# Fitting a minibinder to an HD domain-containing protein

How can a small helical protein cover a surface where greasy side chains lie among charges? The target, an HD domain-containing protein from Marinifilaceae, presents such a site: aromatic rings and leucines mixed with threonines, acids and lysines. Burying nonpolar surface is generally favorable, but a polar group taken out of water needs a new partner.

Target sequence: MYDSKNYISKVEEFVTDLLCDLPENLCYHNLKHTKEVVEACKEIAKNSALSTSDTEIVIIAAWFHDAGHAVTYFGHEKAGTKIAKEFLSQINYPDSKIKKVINCILATHYPPQPTNELERILCDADMYHLSLDDYESRSFSLLKELETVTSTKIPKQYWCDKNLEFLKDHCYFTTYGKKVLQFLKEKNLKKYFWSHCNCK

Starting binder, 81 residues: MSLFEFLFWLVRPFVRDLQRNVPLAEPVELARFMRGFLRYLLMKAREEGSEEAEQEVIELSRALERAWRAYKERNGLPPGN

Here is the predicted structure of the unmutated complex.
Amino acid sequence: MYDSKNYISKVEEFVTDLLCDLPENLCYHNLKHTKEVVEACKEIAKNSALSTSDTEIVIIAAWFHDAGHAVTYFGHEKAGTKIAKEFLSQINYPDSKIKKVINCILATHYPPQPTNELERILCDADMYHLSLDDYESRSFSLLKELETVTSTKIPKQYWCDKNLEFLKDHCYFTTYGKKVLQFLKEKNLKKYFWSHCNCK
Amino acid sequence: MSLFEFLFWLVRPFVRDLQRNVPLAEPVELARFMRGFLRYLLMKAREEGSEEAEQEVIELSRALERAWRAYKERNGLPPGN
């Protein structure tokens, strides 16, 4: 009876089904990442005193922000916004909110230039992993993936230098991001890359 | 950031460094990596039927190979693929 008003649940079910139409290992990885960004959005939004309506918008945007990866390798933000617009219209989500969802997804396109708090929240959530304790292991996993697809070995110091450059160039946008996530990111920079990049 | 965006973040500055004859610590290994990465992305663009992505990767691949050839000549590096 109340299901027509529970937009987040409908979006979660739809995106989960979309991602699970992929091969099993791709489904697991894409869904895990999407859920991590959704939880990061909840955390950041809670600490930003967002209204219930605005919190709903950014969570829905988080569910859709990587949905384009399920259907295309190139142009995934545009594909994700198309998927979001079509589904949200189908379930009668208000047009003004759909526009905000689309703008949040587009704001994550690298390099991000968010223009409002919702966009800043999703951009910070998308880079939440830079602040996580397992950042070094995630960085190493990406290195191995690149070596596999290129059938080459990447010079280790070059990889370390580029990762340090990326972390130093990145800045969180939200107040919570600047105060909490930035601190944790800098801890990662000092602890893991120092021991990895500067060891003999 | 997507792998495609990460590619342009890595590859384009490397091509620019080659063009400017910047001293590089391991240029042969880097050129191999960048070429392999572009080859992989070309395969993905073709699998997907994305003509726009395919053209972008082809143009960057040609720029890399031109810059790499010139860099090797200027620095006395052996011809090698």

All structures and binding outcomes here are computational predictions, and none comes from an assay. Each variant is made from the incumbent, the best design so far, and compared with it.

## 1. M1L

Problem: What happens when leucine replaces the methionine in the binder's N-terminal loop?

Solution: Predicted binding is unchanged, and the start remains the incumbent. M1 rests against target Y110 and F166. Leucine keeps both and adds target M127, but these similarly sized hydrophobic side chains seem to serve about equally well.

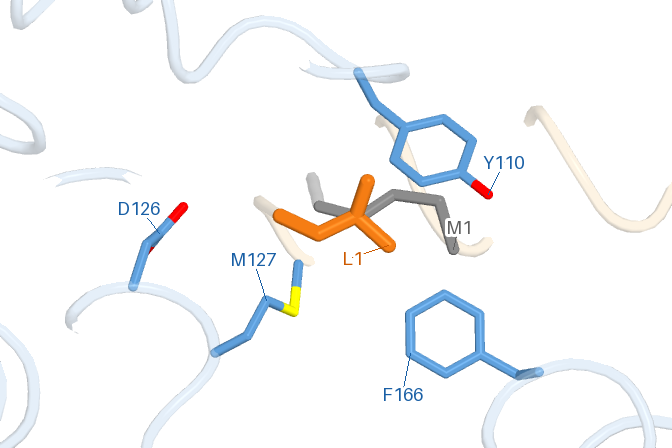
M1L, with the old side chain in gray, the new one in orange, and target Y110, D126, M127 and F166 in blue. The close-ups each come from a single predicted structure, whose polar contacts are dashed; the text counts only contacts that most of the models share.

## 2. E29G

Problem: E29G removes an acidic side chain from binder helix 2. What follows?

Solution: Predicted binding is unchanged, so E29 stays. The glutamate lies against target P155, whereas glycine only grazes K153 and P155. That side-chain contact apparently contributes little.

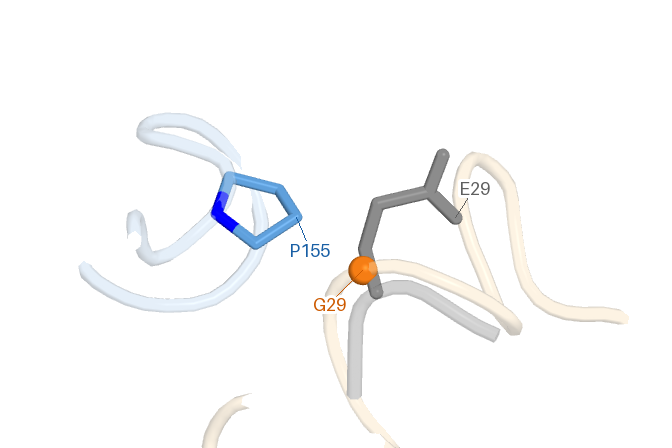
E29G beside target P155.

## 3. F33N and E48D

Problem: In binder helix 2, F33N trades a ring for an amide and E48D shortens an acid. How does the pair fare?

Solution: The pair leaves predicted binding unchanged and is not kept. F33 contacts target L146, T150 and I154. Asparagine retains I154 and hydrogen-bonds to target T152 and the K153 backbone, perhaps offsetting the lost nonpolar contact. D48 reproduces the hydrogen bonds of E48 to target T72 and the backbone of Y73 and F74.

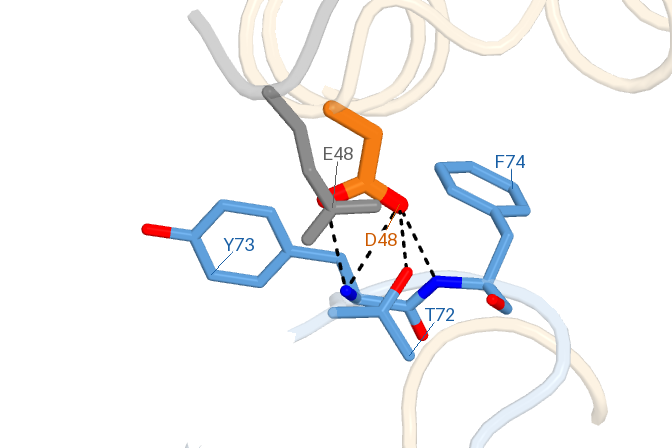
E48D with target T72, Y73 and F74.

## 4. E29D

Problem: What if binder position 29 keeps its charge on a shorter side chain, through E29D?

Solution: Predicted binding is unchanged, and the incumbent stands. Aspartate meets target P155 as glutamate does. Together with E29G, this suggests that neither length nor charge matters much here.

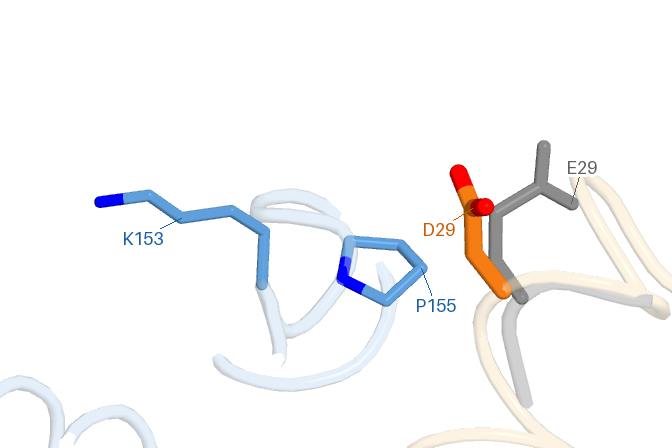
E29D near target K153 and P155.

## 5. Y40N

Problem: Y40N puts a small amide in place of a tyrosine in binder helix 2. What is the effect?

Solution: Predicted binding is reduced, so Y40 stays. Tyrosine leans on target V149, which asparagine scarcely reaches. Losing nonpolar cover over the valine is a plausible cause. Contacts also shift elsewhere: binder M34 leaves target Y158, binder L41 meets target F74, and binder D17 gains a salt bridge to target K162.

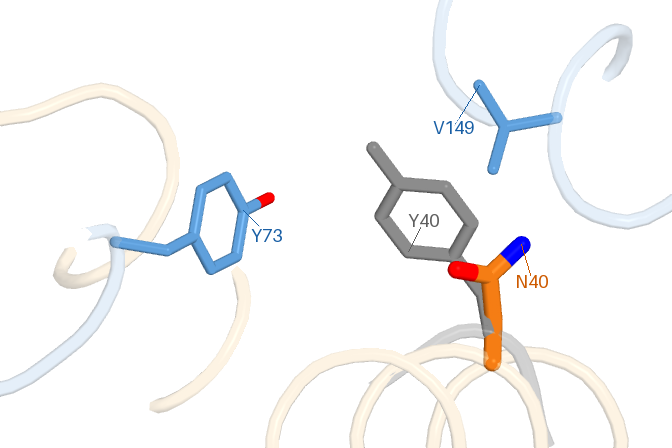
Y40N with target Y73 and V149.

## 6. L30W and Y40V

Problem: L30W enlarges one side chain of binder helix 2 while Y40V shrinks another. How does this variant compare?

Solution: Predicted binding is greatly reduced, and both mutations are dropped. W30 keeps the leucine's contacts with target P155 and Y158 and adds I154 and W159, while V40 still reaches target V149. The contacts alone do not explain the loss. Tryptophan may crowd the interface, or valine, small and a poor helix former, may be an inadequate substitute for tyrosine. Neither mutation is tested alone.

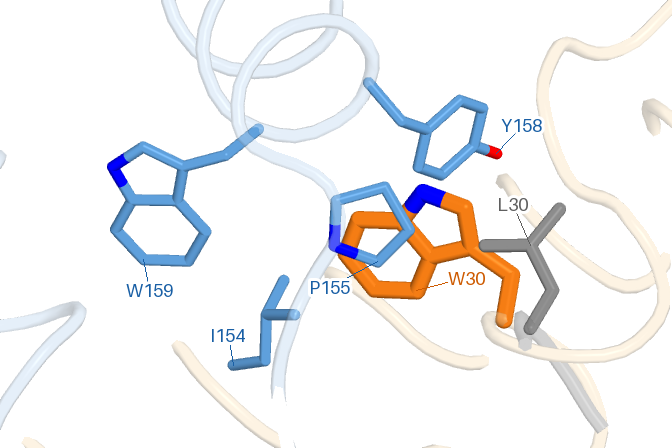
L30W with target I154, P155, Y158 and W159.

## 7. R32K

Problem: Does exchanging one positive side chain for another, R32K in binder helix 2, make a difference?

Solution: With predicted binding unchanged, R32 remains. Arginine lies along target T152, while lysine only brushes it. Several nonpolar contacts form or lapse elsewhere to no net effect, so the T152 contact looks dispensable.

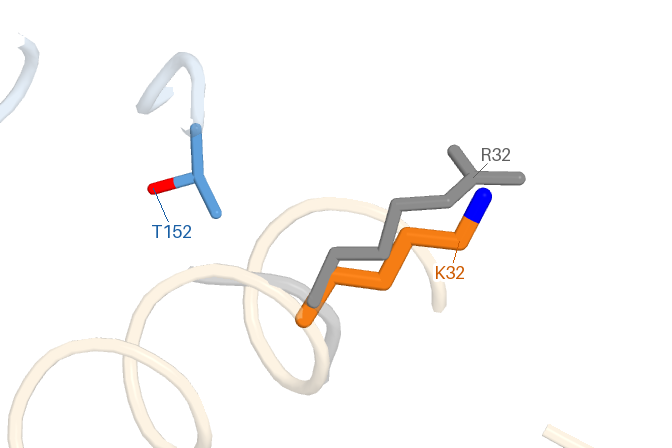
R32K beside target T152.

## 8. F4H and L30I

Problem: F4H puts a polar ring in binder helix 1, and L30I moves a side-chain branch in helix 2. What results?

Solution: Predicted binding is improved, and this variant becomes the incumbent. F4 sits against target F74, whereas H4 contacts target H109 and hydrogen-bonds to it. I30 keeps the leucine's partners, target P155 and Y158. Elsewhere, binder W9 gains target N163, and binder E5 nears the like charge of target D126. The new hydrogen bond may help, as may a subtly different fit of isoleucine, but the credit belongs to the pair.

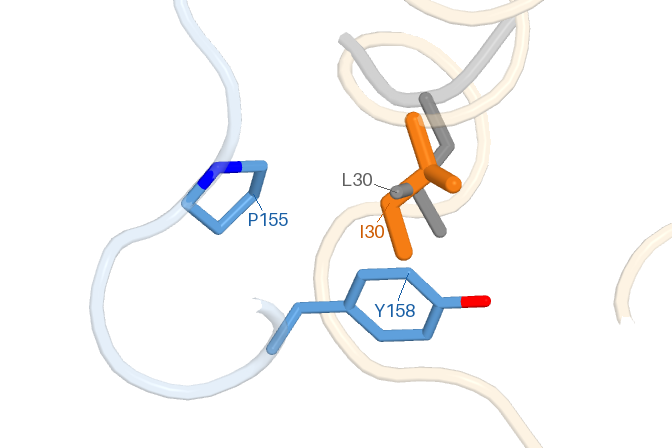
L30I with target P155 and Y158.

## 9. P13A

Problem: What does replacing the proline in binder helix 1 with alanine do?

Solution: P13A gives improved predicted binding and is carried forward. Proline has no steady target contact, and alanine only skims target Y158, K162 and E165, so the benefit is probably indirect. Proline lacks the backbone NH used in helical hydrogen bonding, and alanine may let the helix settle differently. Contacts near the binder's N-terminus do shift: M1 gains target Y110 and M127 and bonds through its backbone to target D126, while binder L3 and H4 lose some packing.

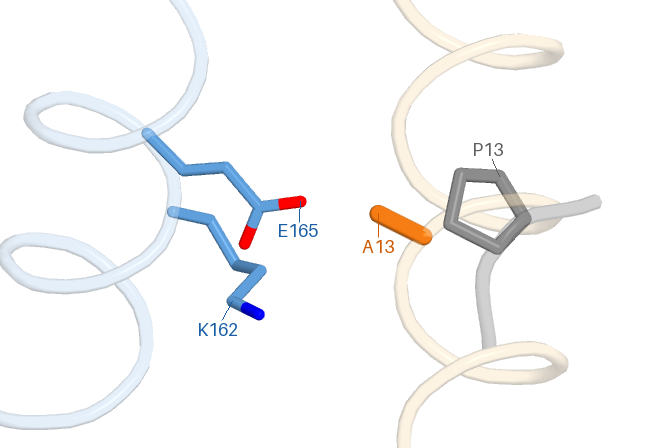
P13A near target K162 and E165.

## 10. L7M

Problem: L7M gives binder helix 1 a longer, unbranched hydrophobic side chain. How does the design respond?

Solution: Predicted binding is unchanged, and the incumbent keeps L7. Both residues contact target L146, which seems to accept either nonpolar partner.

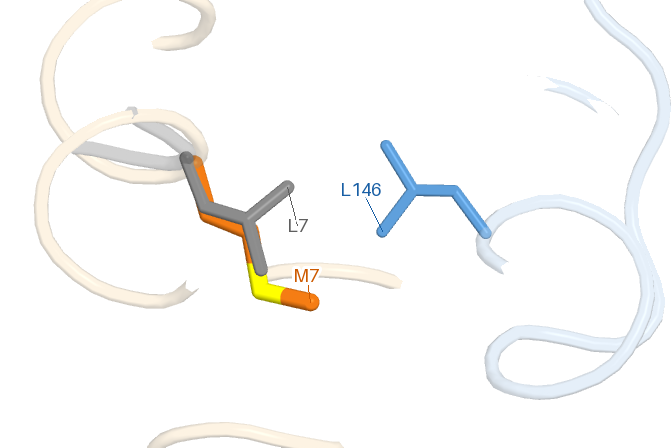
L7M beside target L146.

## 11. L7M and F33G

Problem: What happens when L7M is combined with F33G, which removes a ring from binder helix 2?

Solution: Predicted binding is improved, and both mutations enter the incumbent. Binder position 7 still meets target L146. Before the change, F33 contacts target E147, T152, K153 and I154; glycine makes only glancing contact with the last three. Meanwhile binder F37 gains target I154 and binder Y40 gains target T150, although binder E5 loses its hold on target Y110.

Since L7M alone is neutral, F33G appears responsible, at least alongside M7. Removing the side chain may let neighboring rings move closer to the target. Asparagine, neutral in variant 3 in a different background, may not clear enough room.

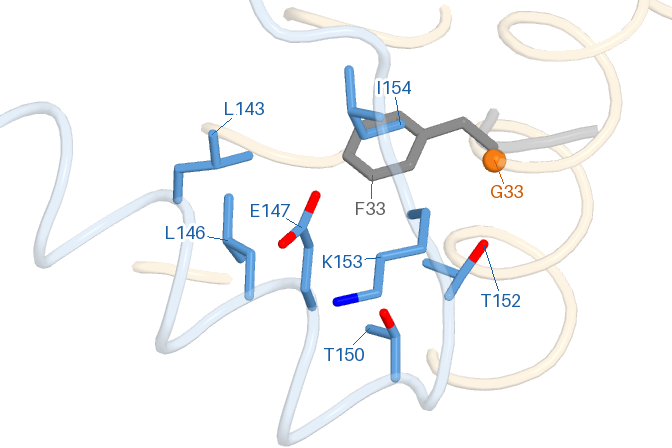
F33G with target L143, L146, E147, T150, T152, K153 and I154.

## 12. A53M

Problem: A53M lengthens a side chain in binder helix 3. Does it matter?

Solution: It leaves predicted binding unchanged, so A53 stays. Alanine already touches target F74, and methionine finds no further partner for its extra length.

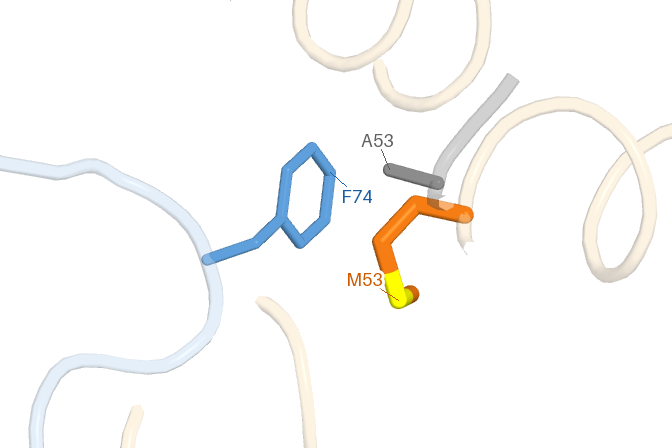
A53M beside target F74.

## 13. H4D and F6R

Problem: H4D and F6R replace rings in binder helix 1 with charged groups. What is the outcome?

Solution: Predicted binding is unchanged, and neither is kept. In the incumbent, H4 now lies against target Y73 and F74 and hydrogen-bonds to the Y73 backbone; aspartate keeps the contacts without the bond. F6 meets target L142, W159 and F166, of which arginine retains only L142. Binder M7 gains target T150, but the contacts do not readily explain why these losses are tolerated.

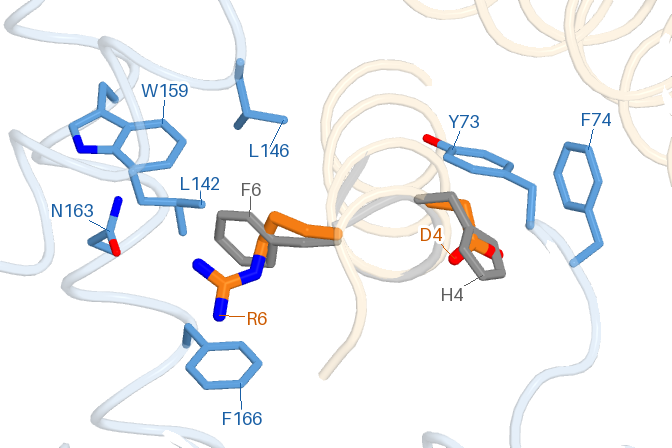
F6R and H4D with target Y73, F74, L142, L146, W159, N163 and F166.

## 14. F8Y and E26A

Problem: F8Y adds a hydroxyl in binder helix 1, and E26A trims an acid in the following loop. How do they fare?

Solution: The incumbent holds, as predicted binding is unchanged. Y8 engages target F74 more fully than F8 does, while A26 largely gives up the glutamate's contact with target P155. The effects may cancel, or both may be small.

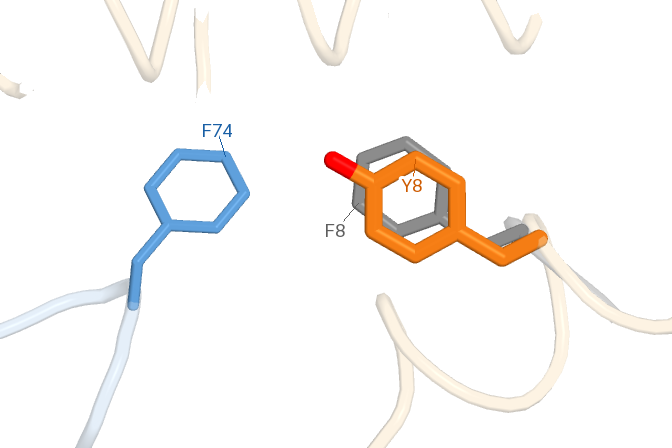
F8Y beside target F74.

## 15. L3Y and G36D

Problem: What comes of adding polar groups through L3Y in binder helix 1 and G36D in helix 2?

Solution: Predicted binding is unchanged, and the pair is set aside. Y3 keeps the leucine's contact with target L146, adds L142 and hydrogen-bonds to E145. D36 hydrogen-bonds to target T152, which glycine hardly reaches. Binder E5 regains target Y110, while binder M34 loses target Y158. The new bonds may only repay the cost of taking polar groups out of water.

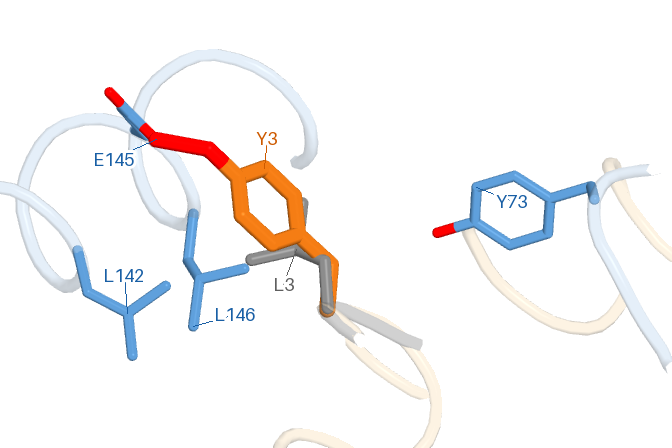
L3Y with target Y73, L142, E145 and L146.

## The resulting design

The best design is variant 11, which carries F4H, L7M, P13A, L30I and F33G. Its predicted binding is greatly improved over the start, and its interface is modelled with confidence.

Final sequence: MSLHEFMFWLVRAFVRDLQRNVPLAEPVEIARGMRGFLRYLLMKAREEGSEEAEQEVIELSRALERAWRAYKERNGLPPGN

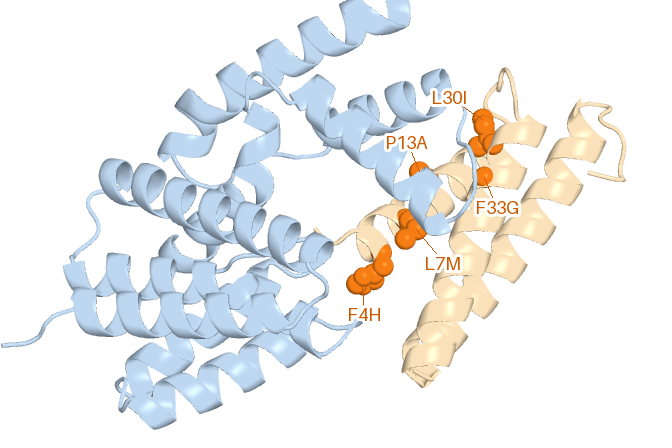
The whole final complex, with the target in pale blue, the binder in pale orange and side chains that differ from the start as orange spheres.

## What this target wants from a binder

The predictions favor a broad nonpolar face with a few matched polar groups. On binder helix 1, L3 and M7 cover target L146, while F6, W9, L10 and F14 spread over target Y110, L142, Y158, W159 and F166. On helix 2, I30 and M34 meet target Y158, and the rings of F37 and Y40 cover target L146, V149, T150 and I154. Binder H4, L41, K44, A45 and A53 surround target F74.

Among the modelled polar contacts, an acid at binder position 48 bonds to target T72 and the adjoining backbone, and binder R16 and D17 form salt bridges with target E165 and K162, respectively. Many of these positions are never varied, so their importance is inferred from contacts, and F6R shows that such an inference can mislead.

The comparisons favor alanine over proline at binder position 13, glycine over phenylalanine at 33, tyrosine at 40, and histidine at 4 together with isoleucine at 30. Positions 1, 7, 29, 32 and 53 tolerate the substitutions tried. The predictions argue against asparagine at 40, against combining tryptophan at 30 with valine at 40, and against adding bulk or hydrogen bonds merely to make more contacts.